User: What is the target, and where does this 85-residue minibinder sit on it?

Target: MKYWRDAKLAIAVQLYRDEQLTLKEASDLVDLCLEDFMKVLSEKKVSVISWDEEELQKELKNANSF

Starting binder: HEEEEERREAIRRLAEDIKEEMDRVDREYDSPADQFDAFLSFLKKKARKVLEEAKKNGSEVARALLIFLIKLIRIVEKIKAEAEQ

Predicted complex (target, then binder):
Amino acid sequence: MKYWRDAKLAIAVQLYRDEQLTLKEASDLVDLCLEDFMKVLSEKKVSVISWDEEELQKELKNANSF
Amino acid sequence: HEEEEERREAIRRLAEDIKEEMDRVDREYDSPADQFDAFLSFLKKKARKVLEEAKKNGSEVARALLIFLIKLIRIVEKIKAEAEQ
């Protein structure tokens, strides 16, 4: 990944695919209209992130270590 | 339902704060490492504040915000690690 702009795009795409944000919310995060954000979605190779409820609870307990 | 609307509104407001921080980091730092570090520091500080609110109130909204932030921190850490390879 070359630059922060590419990182911001990847973050928004992942938040949308993980259903953390709506399509509009994700596009607004990176200042793109829906058409341009949908183009980014089709182009971005996004790593699979699996959310395990047990692991998430462990992270909540460990929040003080941040 | 009214509680769900509160949760969605809270997530939307948090997303606005995150956008502002993304833009600030973009303007204020030139190196990707510094940009990732600054953004992660912001997210972790926010998560600590939300955790204290959740402990104090037992708030379902605060818990939802915390889950969002922890997931986001993990996303950013993964992207940072990939950029360093």

Reply: The target is a UPF0175 family protein. Its site is mostly helical and rich in nonpolar side chains, including W4, I11, L15, L29, W51, L60 and F66, with charged K8, D31 and E59 among them. All three binder helices touch it. Every structure and binding effect here is computed, and none is an experimental measurement.

User: Take the best design so far as the parent sequence, replaced only when a mutant improves on it. What does I11V/I79F do?

Reply: It is expected to help, and becomes the parent sequence. In helix 3, F79 keeps target A7 and A10, trading M1 and I11 for D6. Those small alanines plausibly leave room for a ring. In helix 1, V11 settles against target Q20, which isoleucine only grazes. Either substitution could be responsible.

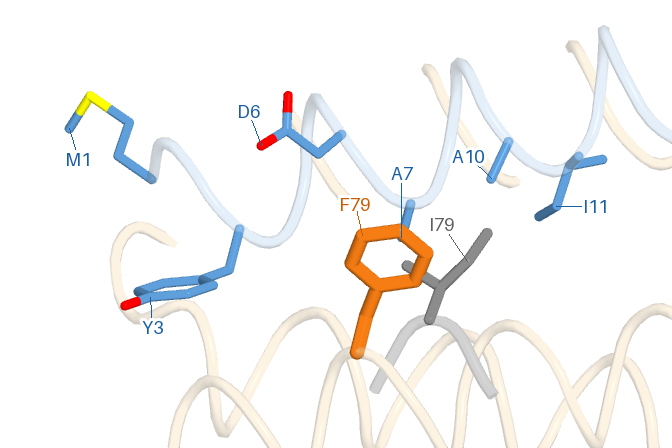
I79F is shown with the old side chain gray, the new one orange, and target residues including D6, A7 and A10 blue. Throughout, dashed lines are the polar contacts of just the one model drawn; a bond that most other predictions lack is treated as absent in the text.

User: What about I18L/F68I?

Reply: This is also expected to help, so both substitutions join the parent sequence. L18 in helix 1 only brushes target L15 and L29, whereas isoleucine rests against L29. In helix 3, I68 meets target Q20 as phenylalanine does. The contacts do not explain the gain.

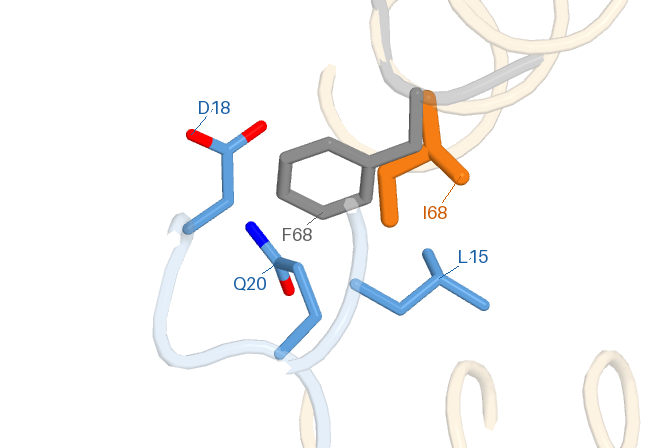
F68I is shown beside target L15, D18 and Q20.

User: And F36L/I67R?

Reply: That is expected to hurt. In helix 2, F36 touches target Y3 and W4, while leucine keeps only W4. R67 in helix 3 still meets target L56, but brings charge to a nonpolar contact. Either that charge or the lost aromatic packing may be the cost.

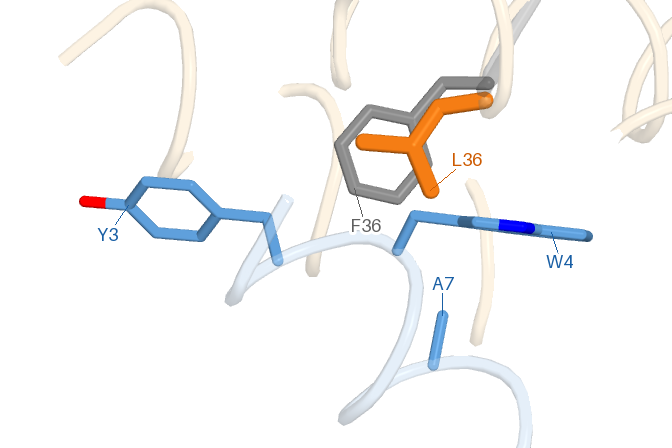
F36L is shown beside target Y3, W4 and A7.

User: How does D26S/L66F fare?

Reply: It is expected to hurt. Serine in helix 1 hydrogen-bonds to target W4 and K8, but cannot keep aspartate's salt bridge to K8, a plausible loss. The new helix 3 phenylalanine retains target L60 and reaches A63, which binder I70 loses.

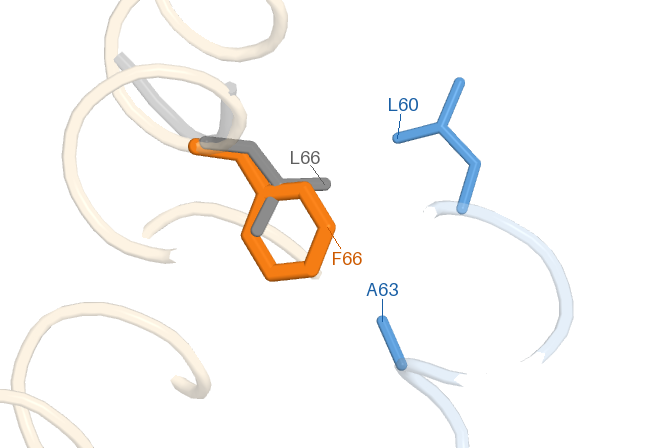
L66F is shown with target L60 and A63.

User: What happens with F39M/F79Y?

Reply: Little change is expected, so the parent sequence stays. M39 in helix 2 keeps target W4 but loses I11. Y79 covers the same target D6, A7 and A10 as phenylalanine, suggesting room for a hydroxyl.

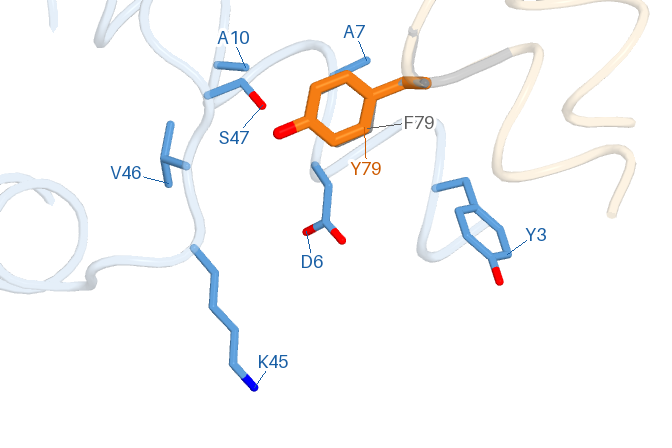
F79Y is shown near target D6, A7, A10 and S47.

User: And L72R/R74K?

Reply: This helix 3 pair is expected to hurt badly. Like leucine, R72 lies against target I11 and L15, and a new salt bridge to target D18 may not repay placing charge there. K74 preserves the bridge to target E59 and adds W51. Binder I70, meanwhile, loses target W51, A63 and F66.

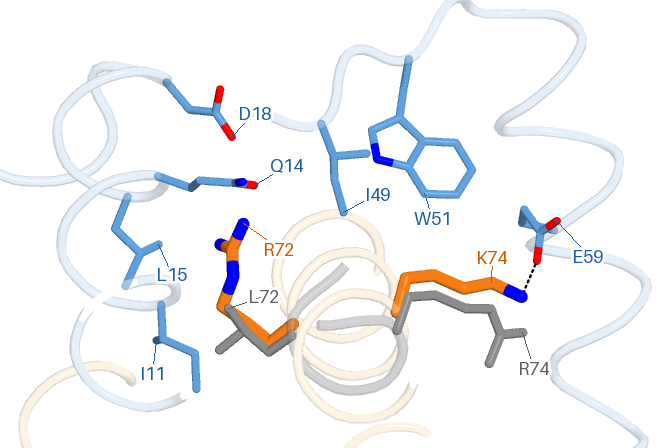
L72R/R74K is shown among target I11, L15, D18, W51 and E59.

User: What does F36R/I68R do?

Reply: It is expected to hurt a great deal. R36 keeps target W4 but loses Y3, while R68 adds a hydrogen bond to its contact with target Q20. Both mutants lacking binder F36 lose that Y3 contact and fare worse, suggesting the ring matters, though neither isolates it.

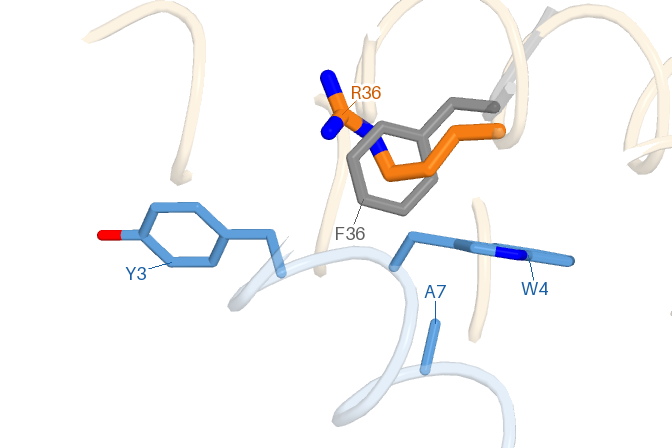
F36R is shown beside target Y3, W4 and A7.

User: How about V11L/A15V?

Reply: It is expected neither to help nor to hurt. Both helix 1 side chains grow, yet position 11 still meets target Q20 and position 15 target L21. The added bulk finds no new partner.

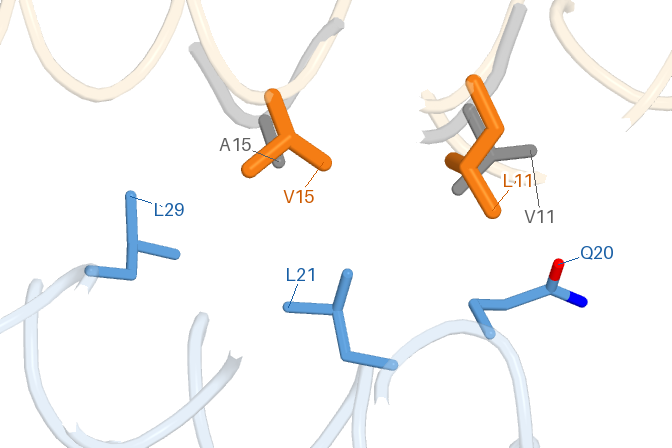
V11L/A15V is shown with target Q20, L21 and L29.

User: And D23H/I75F?

Reply: The pair is expected to hurt. In helix 1, H23 replaces a like-charge approach to target D31 with a hydrogen bond. In helix 3, F75 keeps target Q14 and I49 and adds A10, I11 and V46. Both look attractive, but binder I70, K71 and L72 lose target A63, I49 and I11 respectively, so the ring may displace its neighbors.

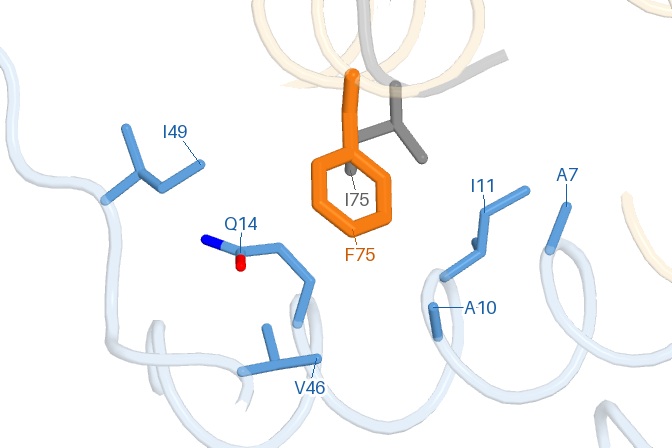
I75F is shown among target A10, I11, Q14, V46 and I49.

User: What about L66Y/I70Y?

Reply: These helix 3 tyrosines are expected to hurt. Y66 leaves target L60 to hydrogen-bond with E59. Y70 bonds to target E55 and touches L56, but gives up W51, L60, A63 and F66. Binder A47 and R48 also lose target F66. The polar gains seem a poor exchange for that nonpolar packing.

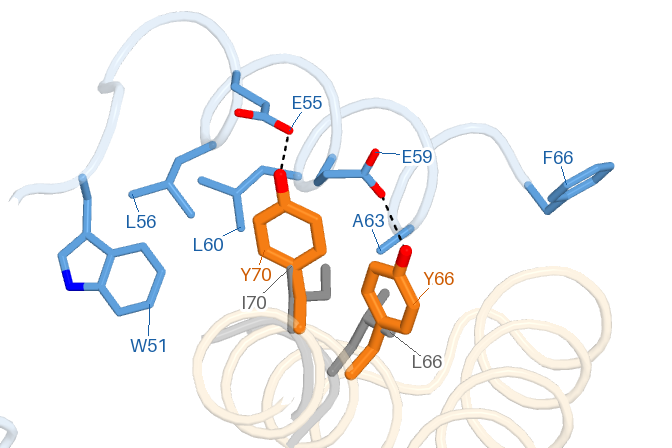
L66Y/I70Y is shown with target W51, E55, E59, L60 and F66.

User: And L66Y/K71M?

Reply: This too is expected to hurt. Here Y66 keeps target L60 and adds A63. In the same helix, M71 retains target W51 and gains Q14, but loses I49 and lysine's salt bridge to D18. Target F66 also slips from binder A47, R48 and I70. Any of these losses could matter.

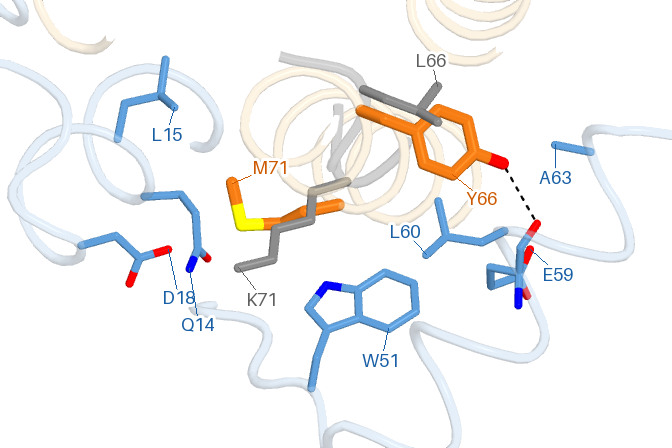
L66Y/K71M is shown with target Q14, D18, W51, L60 and A63.

User: How does A15L/L51S fare?

Reply: It is expected to hurt. Leucine at binder position 15 meets target L21, as alanine does. In helix 2, serine scarcely reaches target N64, where L51 rests, and binder I70 loses target F66. The shorter side chain may loosen this end of the interface.

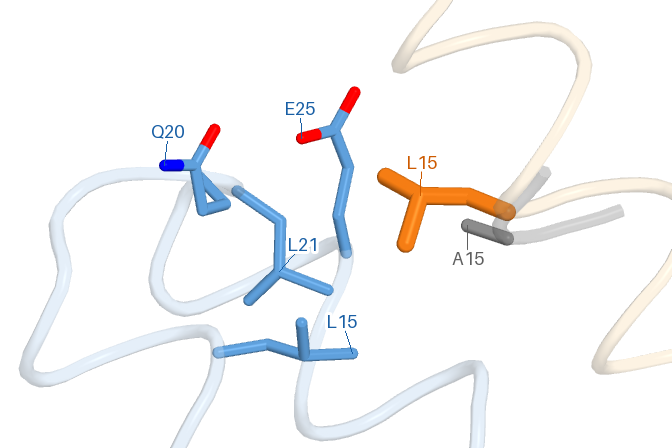
A15L is shown near target L15, Q20, L21 and E25.

User: What does L51Y/F79Y do?

Reply: No real difference is expected. Y51 keeps target N64 and adds A63, while Y79 again preserves phenylalanine's partners. Binder K55 loses its hydrogen bond to target N64, so gains and losses may cancel.

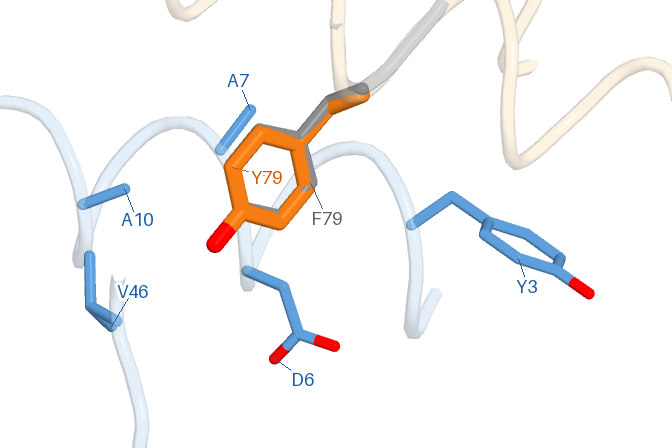
F79Y is shown beside target D6, A7 and A10.

User: And K71F/A83Y?

Reply: This mutant is expected to hurt. F71 retains target I49 and W51 but cannot pair with D18. Near the end of helix 3, Y83 touches target Y3, as alanine does. As with K71M, the missing salt bridge is a plausible but unisolated cause.

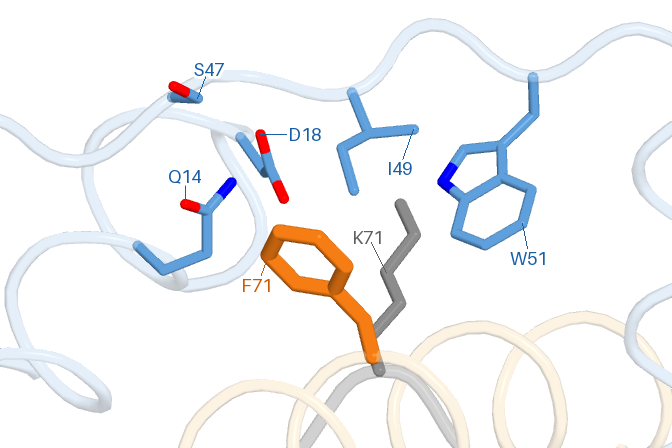
K71F is shown with target D18, I49 and W51.

User: What about E16R/D17A?

Reply: The expected effect is neutral. Neither helix 1 position has a lasting target contact before or after, which may be why the charge shift is tolerated.

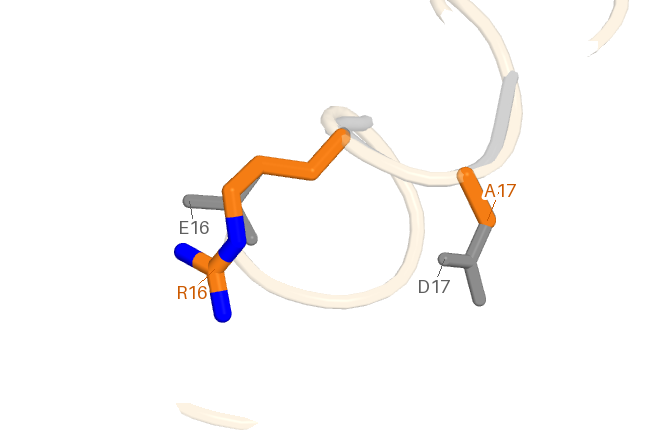
E16R/D17A is shown with no target residue close enough to draw.

User: How about V25Q/K78S?

Reply: Together they are expected to hurt. Q25 in helix 1 still meets target W4, but is more polar than valine against that ring. S78 in helix 3 loses lysine's hydrogen bond to target S47, probably for lack of reach.

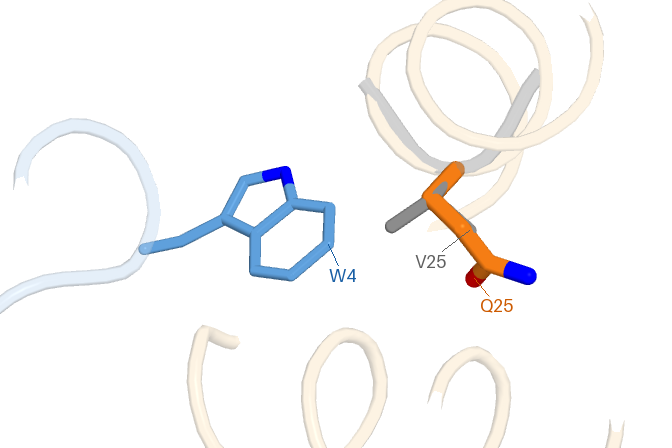
V25Q is shown beside target W4.

User: And I70V/F79Q?

Reply: Predicted binding stays about level. V70 keeps target W51 but loses E59, L60, A63 and F66, and Q79 keeps only target A7. Binder F36, R74 and I75 gain packing on target A7, E59 and A10 respectively, but the contacts do not clearly explain this tolerance.

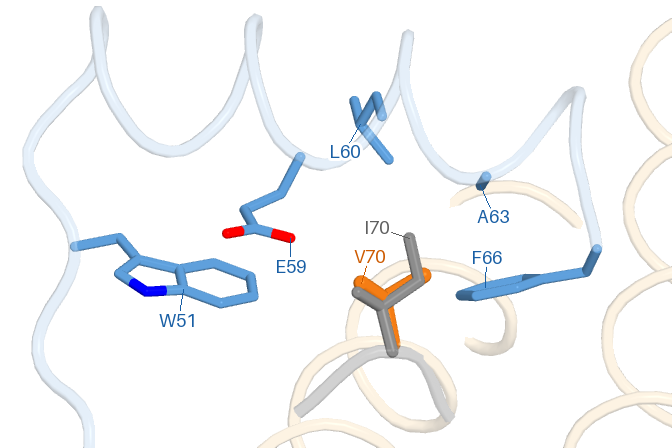
I70V is shown with target W51, E59, L60, A63 and F66.

User: Which design is best overall?

Reply: The one carrying I11V/I18L/F68I/I79F. It is predicted to bind far better than the starting binder, with a confidently modelled interface.

Final binder: HEEEEERREAVRRLAEDLKEEMDRVDREYDSPADQFDAFLSFLKKKARKVLEEAKKNGSEVARALLIILIKLIRIVEKFKAEAEQ

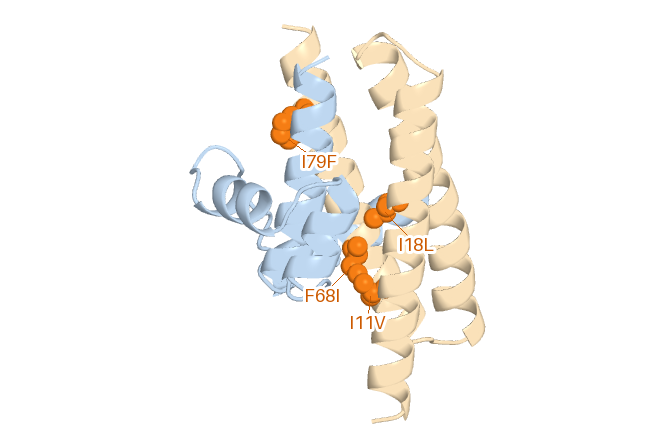
The final complex is shown with the target pale blue, the binder pale orange, and side chains differing from the start as orange spheres.

User: What does this target want from a binder?

Reply: The predictions favor nonpolar packing supported by well-placed charges. That means an aromatic at binder 36 against target Y3 and W4, valine at 25 beside W4, and leucine at 72 against target I11 and L15. They favor aliphatic side chains at binder 66, 70 and 75, and enough bulk at 51 to reach target N64. Binder D26, K71 and R74 pair with target K8, D18 and E59, while binder K78 reaches target S47.

Binder V11, L18, I68 and F79 are favored in the pairs that introduce them, though position 79 also accepts tyrosine or glutamine in the mutants tried. The predictions disfavor mutants with arginine at nonpolar contacts, rings at 66, 70 or 75, or no salt bridge at 26 or 71, even when new contacts appear. Because every mutant carries two substitutions, each single-position preference remains an inference.